Target, an M23 family metallopeptidase from an unclassified Corynebacterium (possibly a single domain): MLLGLFPFPIPSRATSTTPLERNYISPITATADPGKITHGFDPPKKKWLAGHRGVDLAATVGQDIYAAQDGVIAFVGIVAGTPVLSIDHNDGIRTTYQPIDVTNPDISQGTVIQAGQVIGKLSPVGISHGQGLHWGARTGKDTYINPLSLLGAPVIRLKPLSNQ

Starting nanobody, numbered sequentially along the chain: QVQLQESGGGLVQAGGSLRLSCAASGSISSLNRMGWYRQAPGKLRELVAAIYITGTIRYADSVKGRFTISRDNAKNTVYLQMNSLKAEDTAVYYCNAQENSGYDFENYWGQGTQVTVSS

In silico complex, binder last:
């Protein structure tokens, strides 16, 4: 039996009686509307290749950044010169927000946060294009998913109808 | 390179109790989080409970007040005390451990232990 050993599939959507389990909000708008998407999700074909492992959302330096879902702060620090914050959520997804200045001293690894809570401000450090916030979602070190798929858009349709 | 071993599953009558244990072994530097997920036939795997090295605890709403997670950091072992079991708790329970390496992280999973609650 080769299948069924993967311990945690990306939940495409729970088929349970809880339709709001994946009702994330945009870290820019604090709503299901992502805001202006300046660069879409384009994961590399192979992990050493270039690609886009999240989405870029338009934002202004100093703008408030919101937690996309309830969770626990997993990381706050500098990664390759860029200030980064990550949150672990109950569904096994870790979201990442960069570049972000975390000015509230009570926000550190292990801090419990709620969806819509301000977690920091858009940092000028690492913004080379003036494009705003990079927002990512992972289920493991190299396992990226499109964070837009987590928003409270129609939960029963993650793919467009084509010829059905 | 972490190995997880669950124990304590089995068959129990509704209203009964079970205690799951999961021990982590191998090349362990620091386990930021340990916890339990469950998967019933035809359903997606869901979080049951998680406990962080900081002492922070998270529960699924469906188990709050009935299940208690605890952790022995010295033994790298997590426990799940399951009380007032219901038929809806029937699932394979998987131990999970997360090891942080700065920005990066690794998730490790056990092979699962069956919990069956008979009415």
């Amino acid at each position: 039996m080769l299948l069924g050993l993967f311990p945690f599939p990306i939940p495409s959507r729970a088929t349970s009686t809880t339709p709001l389990e994946r009702n994330y909000i945009s870290p820019i708008t604090a709503t299901a509307d992502p805001g202006k998407i300046t660069h879409g999700f384009d994961p590399p074909k192979k992990k050493w290749l270039a690609g886009h492992r999240g989405v870029d959302l338009a934002a202004t330096v100093g703008q408030d950044i919101y937690a996309a879902q309830d969770g626990v702060i997993a990381f706050v620090g500098i990664v390759a010169g860029t200030p980064v914050l990550s949150i672990d959520h109950n569904d096994g997804i870790r979201t990442t927000y960069q570049p972000i200045d975390v000015t509230n001293p009570d926000i550190s690894q292990g801090t419990v946060i709620q969806a819509g809570q301000v977690i920091g401000k858009l940092s000028p450090v690492g913004i080379s294009h003036g494009q705003g916030l990079h927002w990512g979602a992972r289920t493991g070190k190299d396992t990226y998913i499109n964070p837009l798929s987590l928003l409270g858009a129609p939960v029963i349709r993650l793919k467009p109808l084509s010829n059905q | 390179q972490v190995q997880l071993q669950e124990s304590g599953g089995g068959l129990v009558q509704a209203g009964g109790s079970l205690r799951l244990s999961c021990a982590a072994s191998g090349s362990i530097s620091s386990l930021n989080r340990m916890g339990w997920y469950r998967q019933a036939p035809g359903k997606l795997r869901e979080l049951v409970a998680a406990i962080y090295i900081t002492g922070t605890i998270r529960y699924a709403d469906s188990v709050k007040g009935r299940f208690t997670i605890s952790r022995d950091n010295a033994k790298n072992t997590v426990y799940l005390q399951m009380n007032s079991l219901k038929a809806e708790d029937t699932a394979v329970y998987y131990c999970n451990a997360q090891e942080n390496s700065g920005y990066d992280f690794e998730n490790y999973w056990g092979q699962g232990t069956q919990v069956t609650v008979s009415s």

All structures and binding outcomes here are computer predictions, not measurements.

Step 1 applies N107->G to the starting design, which serves as the template. In the binder's CDR3, N107 hydrogen-bonds to the backbone of target T139. Is the mutation beneficial, detrimental or neutral?

Result: Detrimental, with a large predicted loss. The variant cannot be placed reliably on the target. Glycine has no side chain to make that bond and may also loosen the loop. The template keeps N107.

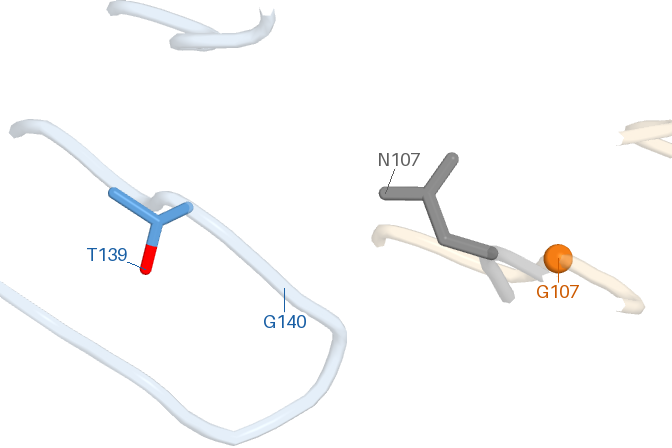
N107->G beside target T139 and G140, with the old side chain in gray, the new residue in orange and the target's residues in blue. Throughout, dashed lines are the polar contacts of just the one model drawn; only those that persist from model to model count as bonds in the text.

Step 2 combines N32->Q in CDR1 with G102->Y in CDR3. N32 hydrogen-bonds to target Q109, and G102 grazes target F75. Does the pair undermine what the template does well?

Result: Yes, predicted binding weakens, and the template stands. The binder shifts, and Q32 only brushes target Q109. Y102 rests against target F75 and bonds to the backbone of target I78, while binder L44 meets target R22. These gains may not repay the lost bond and altered fit.

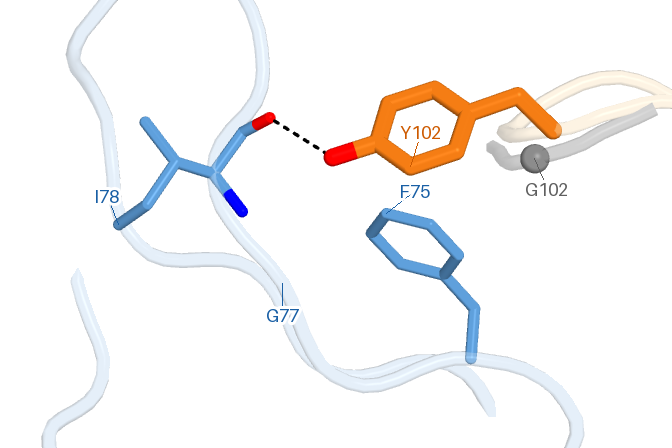
G102->Y near target F75, G77 and I78.

Step 3 makes Y103->T and F105->N in CDR3. Y103 lies against target F75, V79, V84, T96 and R138, and its backbone bonds to R138. F105 covers target R94, R138, T139 and G140. How is binding affected?

Result: Very negatively, in the model, and no dependable pose emerges. Two broad rings give way to small polar groups, probably leaving too little contact, though the blame cannot be divided. Neither mutation is kept.

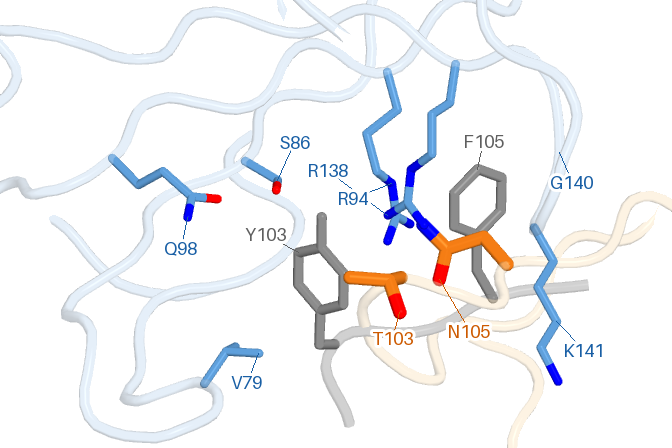
Y103->T and F105->N, laid onto the template's pose, near target V79, S86, R94 and R138.

Step 4 tries Y103->E and F105->A, replacing the same two rings, which flank target R138. Which way does affinity move?

Result: Downward, by prediction, so the template is unchanged. The binder's placement is uncertain. Glutamate could in principle pair with the target's arginines, but alanine gives up most of the surface F105 provides, which may mask any benefit.

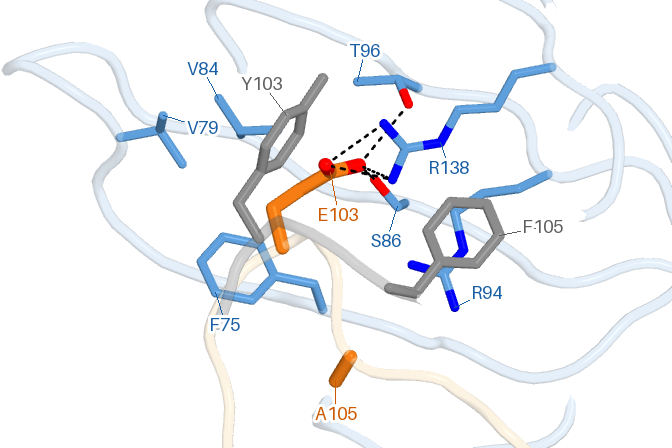
Y103->E and F105->A near target F75, R94 and R138.

Step 5 tests G102->E alone, where the binder's glycine just reaches target F75. Which label fits: beneficial, detrimental or neutral?

Result: Detrimental to predicted binding, and G102 stays. E102 makes the same faint contact, so the contacts do not explain the loss. The loop may need glycine's flexibility.

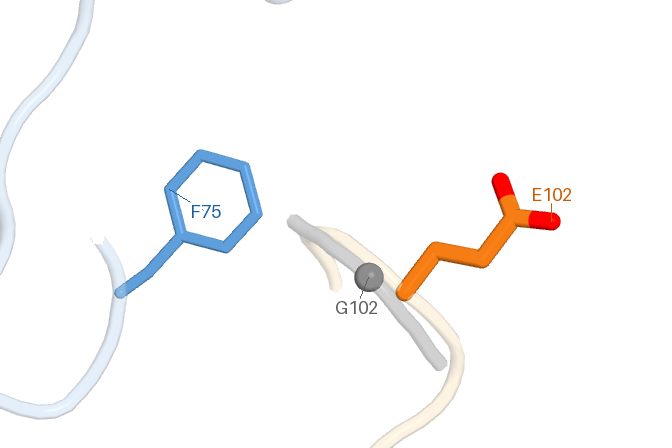
G102->E beside target F75.

Step 6 pairs Y52->L in CDR2 with F105->M. Y52 leans on target V72, and F105 spans target R94 and R138 through G140. Does this undermine the template's hold?

Result: Yes, severely, according to the prediction, which settles on no reliable pose. Both replacements are hydrophobic, so greasiness alone seems insufficient at one or both sites, and a flat ring may matter. Both are dropped.

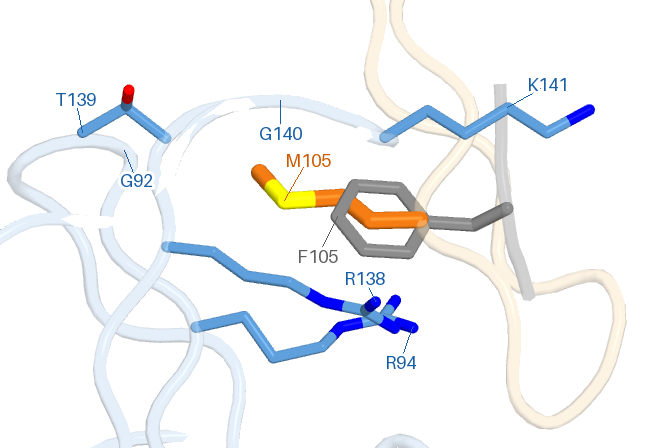
F105->M near target R94, R138, T139 and G140.

Step 7 makes N100->Q in CDR3, where N100 hydrogen-bonds to target R94. What happens to binding?

Result: It is predicted to improve greatly, and this variant becomes the template. Q100 keeps the bond to target R94 and adds one to the backbone of target A74. The pose adjusts, and binder R33 forms a salt bridge with target D88. One extra methylene probably lets the amide reach both partners.

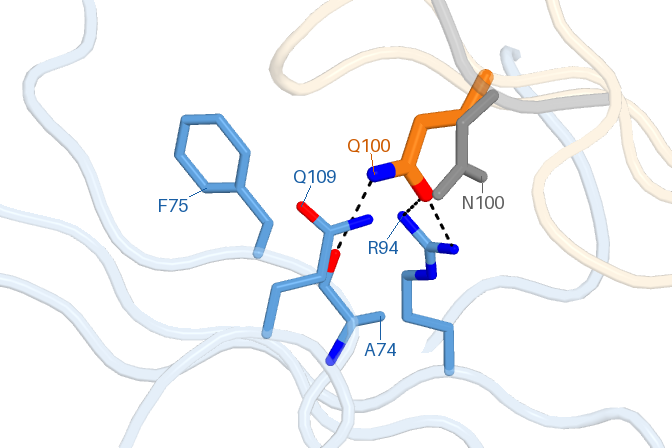
N100->Q near target A74, F75 and R94.

Step 8 introduces Y103->K and F105->R. Y103 still fills the patch around target F75 and V84. F105 lies along target R94 and R138 and now also shares a backbone hydrogen bond with target K141. In which direction does affinity go?

Result: Sharply downward in the model, with no trustworthy pose. Besides removing both rings, the mutations bring positive charges toward target R94, R138 and K141, where repulsion is likely. The template remains the Q100 variant.

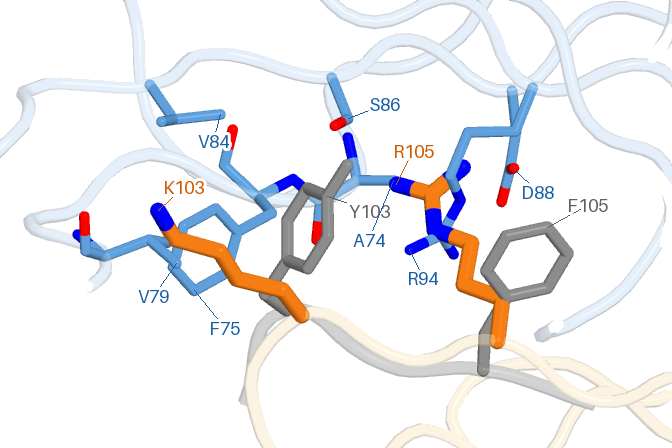
Y103->K and F105->R, laid onto the template's pose, near target F75, V84, S86 and R94.

Step 9 joins R58->L in CDR2 with Y103->D. R58 rests on target V72, while Y103 contacts target F75, V79, V84, T96 and R138. Is the pair beneficial, detrimental or neutral?

Result: Beneficial for predicted binding, and both mutations enter the template. L58 keeps the contact with target V72, a natural partner for leucine. D103 still touches target F75, hydrogen-bonds to target S86, and engages target R94 and R138 through both salt bridges and backbone bonds. The binder shifts, losing its R33 bridge to target D88 and its N107 bond to target T139. Charge pairing plausibly outweighs these losses and the tyrosine's packing, but neither mutation is tested alone.

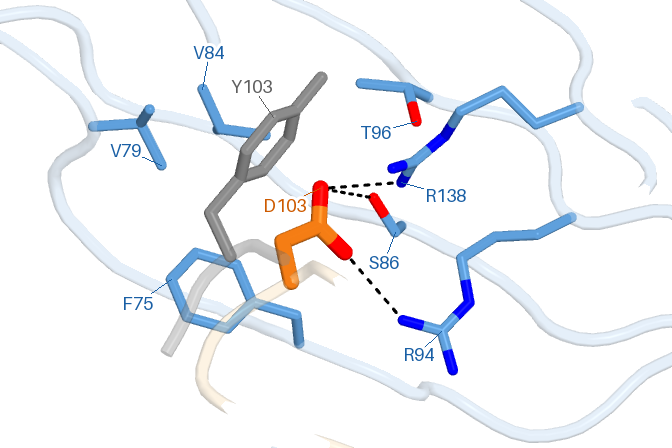
Y103->D among target F75, S86, R94 and R138.

Step 10 changes CDR2 with Y52->D and T56->N. Y52 sits on target V72, and T56 bonds to the backbone of target G110. Do these mutations undercut the template?

Result: Yes, the predicted loss is large, and both are discarded. Neither new residue holds a lasting contact. As the binder moves, its N32 and T54 lose target Q109, and its Y37 loses a bond to the backbone of target N90. Together, the original residues probably steady this side of the interface.

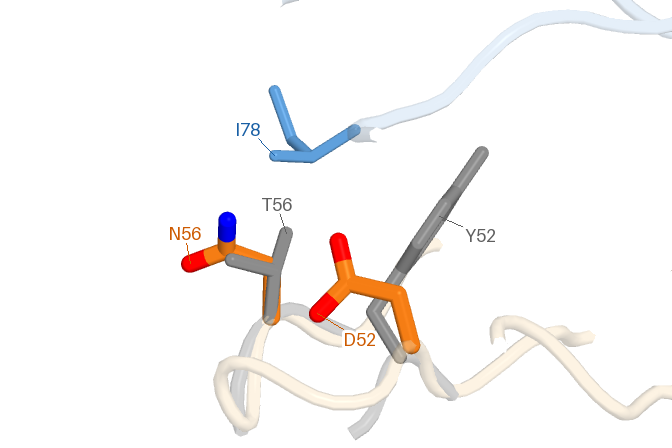
Y52->D and T56->N, with the old binder laid onto the new pose, near target I78.

Step 11 makes Y52->E and G102->V, at the binder's contact with target V72 and its light touch on target F75. How does binding respond?

Result: Very negatively, by prediction, and the pose becomes unreliable. Glutamate is a poor partner for valine and may be repelled by target D88, while a branched residue at binder position 102 could strain CDR3. The template stands.

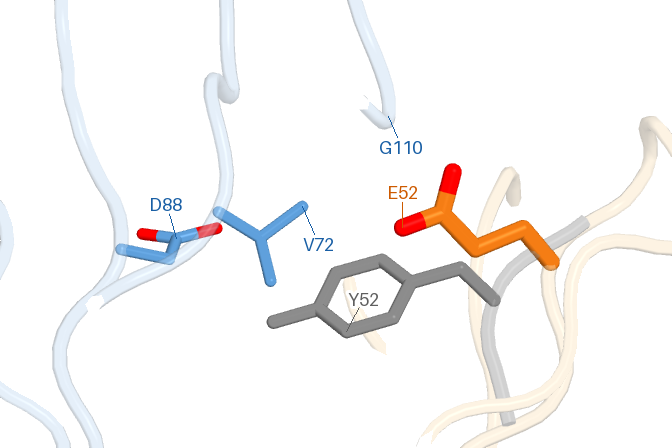
Y52->E near target V72, D88 and G110.

Step 12 combines I53->Q in CDR2 with D103->I. I53 has no stable contact with the target, whereas D103 pairs with target R94 and R138 and touches target S86 and F75. Where does affinity go?

Result: Downward, as modelled, and neither mutation is kept. In a shifted pose, Q53 skims target Q109, and I103 retains only the backbone bond to target R138. The lost salt bridges are a likely cause.

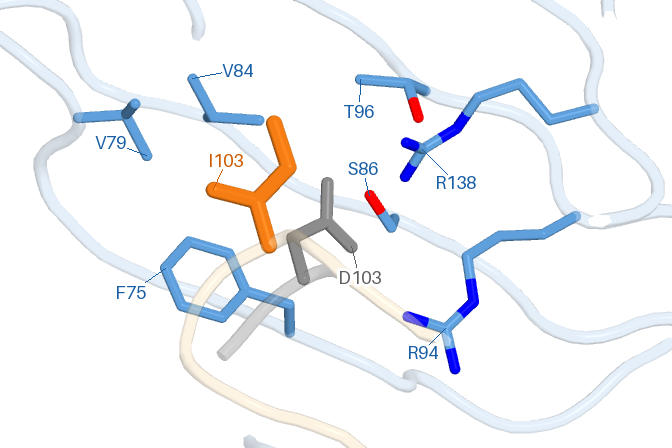
D103->I near target S86, R94 and R138.

Step 13 pairs D103->I with E106->D in CDR3. D103 bridges the two target arginines, and E106 lightly touches target K141. Would you call this beneficial, detrimental or neutral?

Result: Detrimental in the prediction, leaving the template as it is. D106 keeps the same light touch. I103 nestles against target F75 and V79 and keeps the backbone bond to target R138, but this packing apparently cannot replace aspartate's polar bonds.

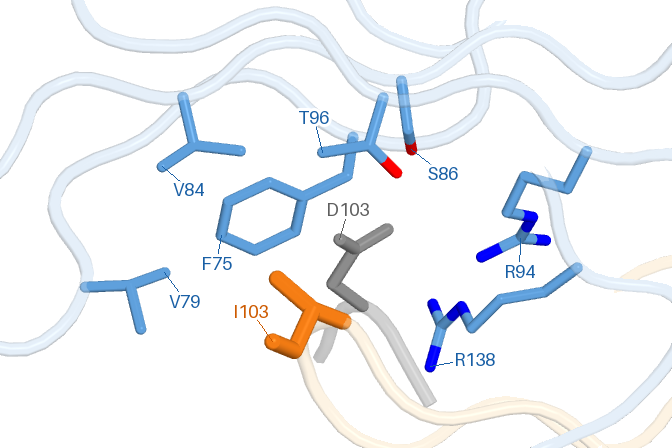
D103->I with target F75, V79, R94 and R138.

Step 14 makes N32->S and D103->I. N32 bonds to target Q109, and D103 to target S86, R94 and R138. Does this undermine the template's strengths?

Result: Yes, expected binding falls, and the variant is set aside. S32 loses steady contact, probably because it is too short. I103 meets target F75, V79 and V84 and keeps the backbone bond to target R138. Isoleucine has now lost alongside three different mutations, which points to the removal of aspartate as a shared cause.

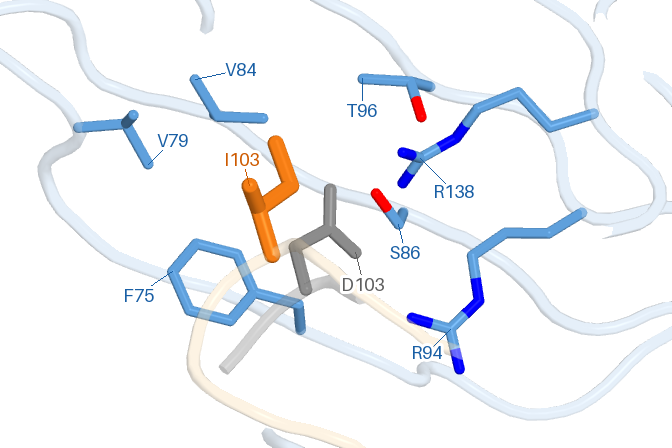
D103->I near target F75, V79, V84 and R138.

Step 15 tries D103->A with F105->Y. D103 holds the target's arginine pair, while F105 lies across target R94, R138, T139 and G140 and bonds to the backbone of target K141. What is the effect on binding?

Result: Strongly negative, in the model, and the template keeps both residues. A103 retains only the target F75 contact and the backbone bond to target R138. Y105 loses target T139 and K141. The pose shifts, separating binder D104 from target R138 and K141, and binder T54 from target Q109. Either mutation could contribute.

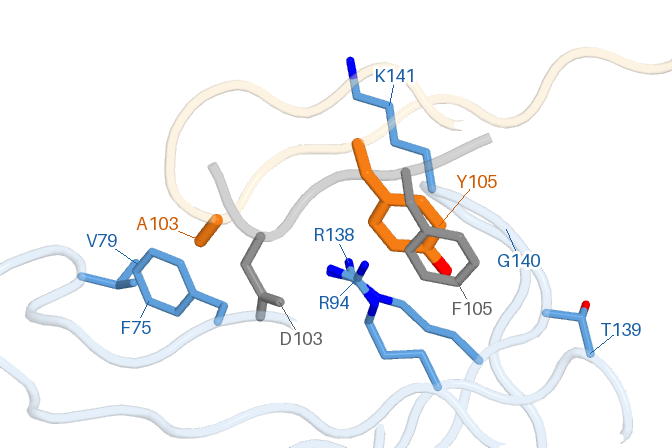
D103->A and F105->Y near target F75, R94, R138 and K141.

Step 16 tests F105->Y alone, adding a hydroxyl to the ring that lies on target R94 and R138 through G140. Which way does affinity move?

Result: Steeply downward, by prediction, so F105 stays. Y105 still contacts target R94, R138 and G140, but loses T139 and the backbone bond with K141. The binder shifts: its E106 settles against target K141, but its D104 loses that contact and the salt bridge to target R138, and its Y37 loses target N90. The site seems to have no room or partner for the hydroxyl.

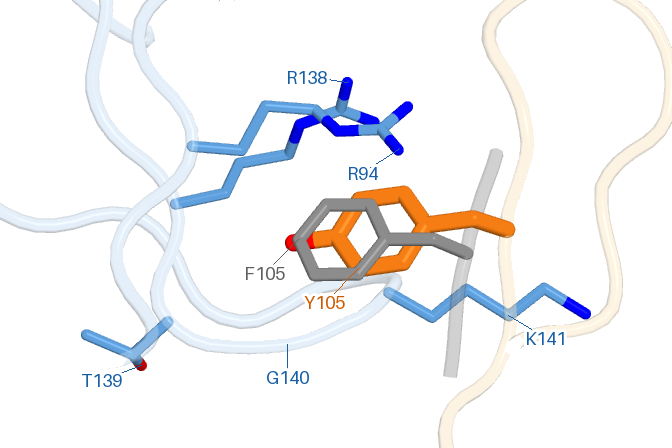
F105->Y near target R94, R138, T139, G140 and K141.

Step 17 combines Y52->W with D103->N. Y52 contacts target V72, and D103 forms salt bridges with target R94 and R138. Is the change beneficial, detrimental or neutral?

Result: Detrimental, with a large predicted drop, and neither mutation is kept. In a shifted pose, W52 still meets target V72 and binder T56 presses against target G110, but N103 keeps only the backbone bond to target R138. Asparagine resembles aspartate without its charge, suggesting that the charge matters, though the bulkier tryptophan may share the blame.

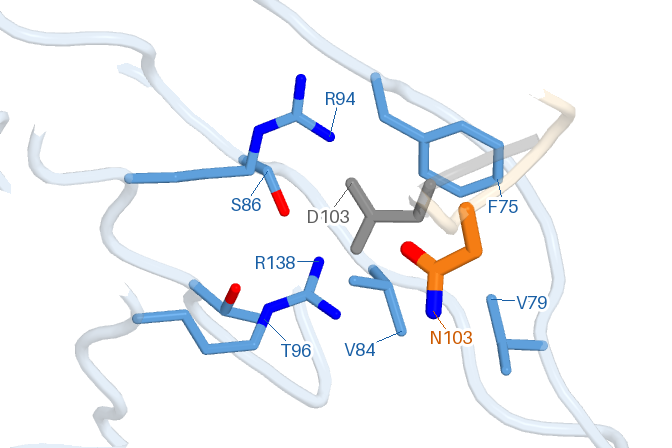
D103->N near target S86, R94 and R138.

The best design overall comes from step 9 and carries R58->L, N100->Q and Y103->D. It is predicted to bind far better than the start, with a confidently modelled interface.

Final sequence: QVQLQESGGGLVQAGGSLRLSCAASGSISSLNRMGWYRQAPGKLRELVAAIYITGTILYADSVKGRFTISRDNAKNTVYLQMNSLKAEDTAVYYCNAQEQSGDDFENYWGQGTQVTVSS

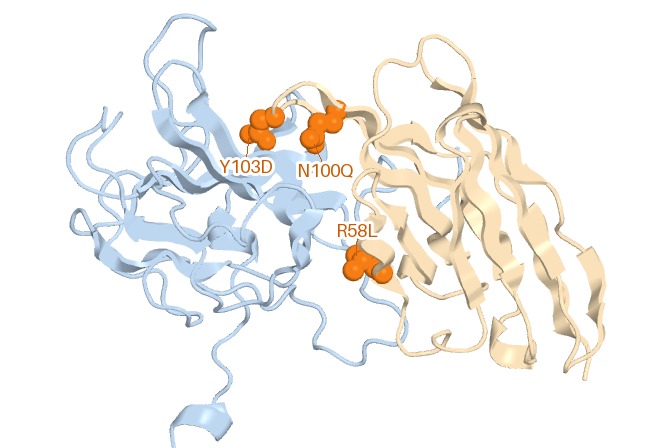
The final complex, with the target in pale blue, the binder in pale orange and the side chains that differ from the start as orange spheres.

What does this target want from a binder? The predictions favor a CDR3 built around target R94 and R138. Binder position 100 does best with glutamine, which reaches both target R94 and the backbone of target A74. Position 103 appears to favor aspartate, whose short acidic side chain engages both arginines and target S86. Position 105 favors phenylalanine, and even tyrosine is costly there. Binder Q98, bonded to target D88 and R94, and D104, paired with target R138, complete this network, though neither is varied.

Around that core, the predictions favor tyrosine at binder position 52 and accept leucine at 58, both against target V72. They also support keeping binder N32 and T56 for hydrogen bonds to target Q109 and G110, and glycine at 102. They argue against positive charge facing the arginines, acids facing target V72, glycine at binder position 107, and trading the aspartate at 103 for a neutral side chain, although most of these warnings rest on paired mutations.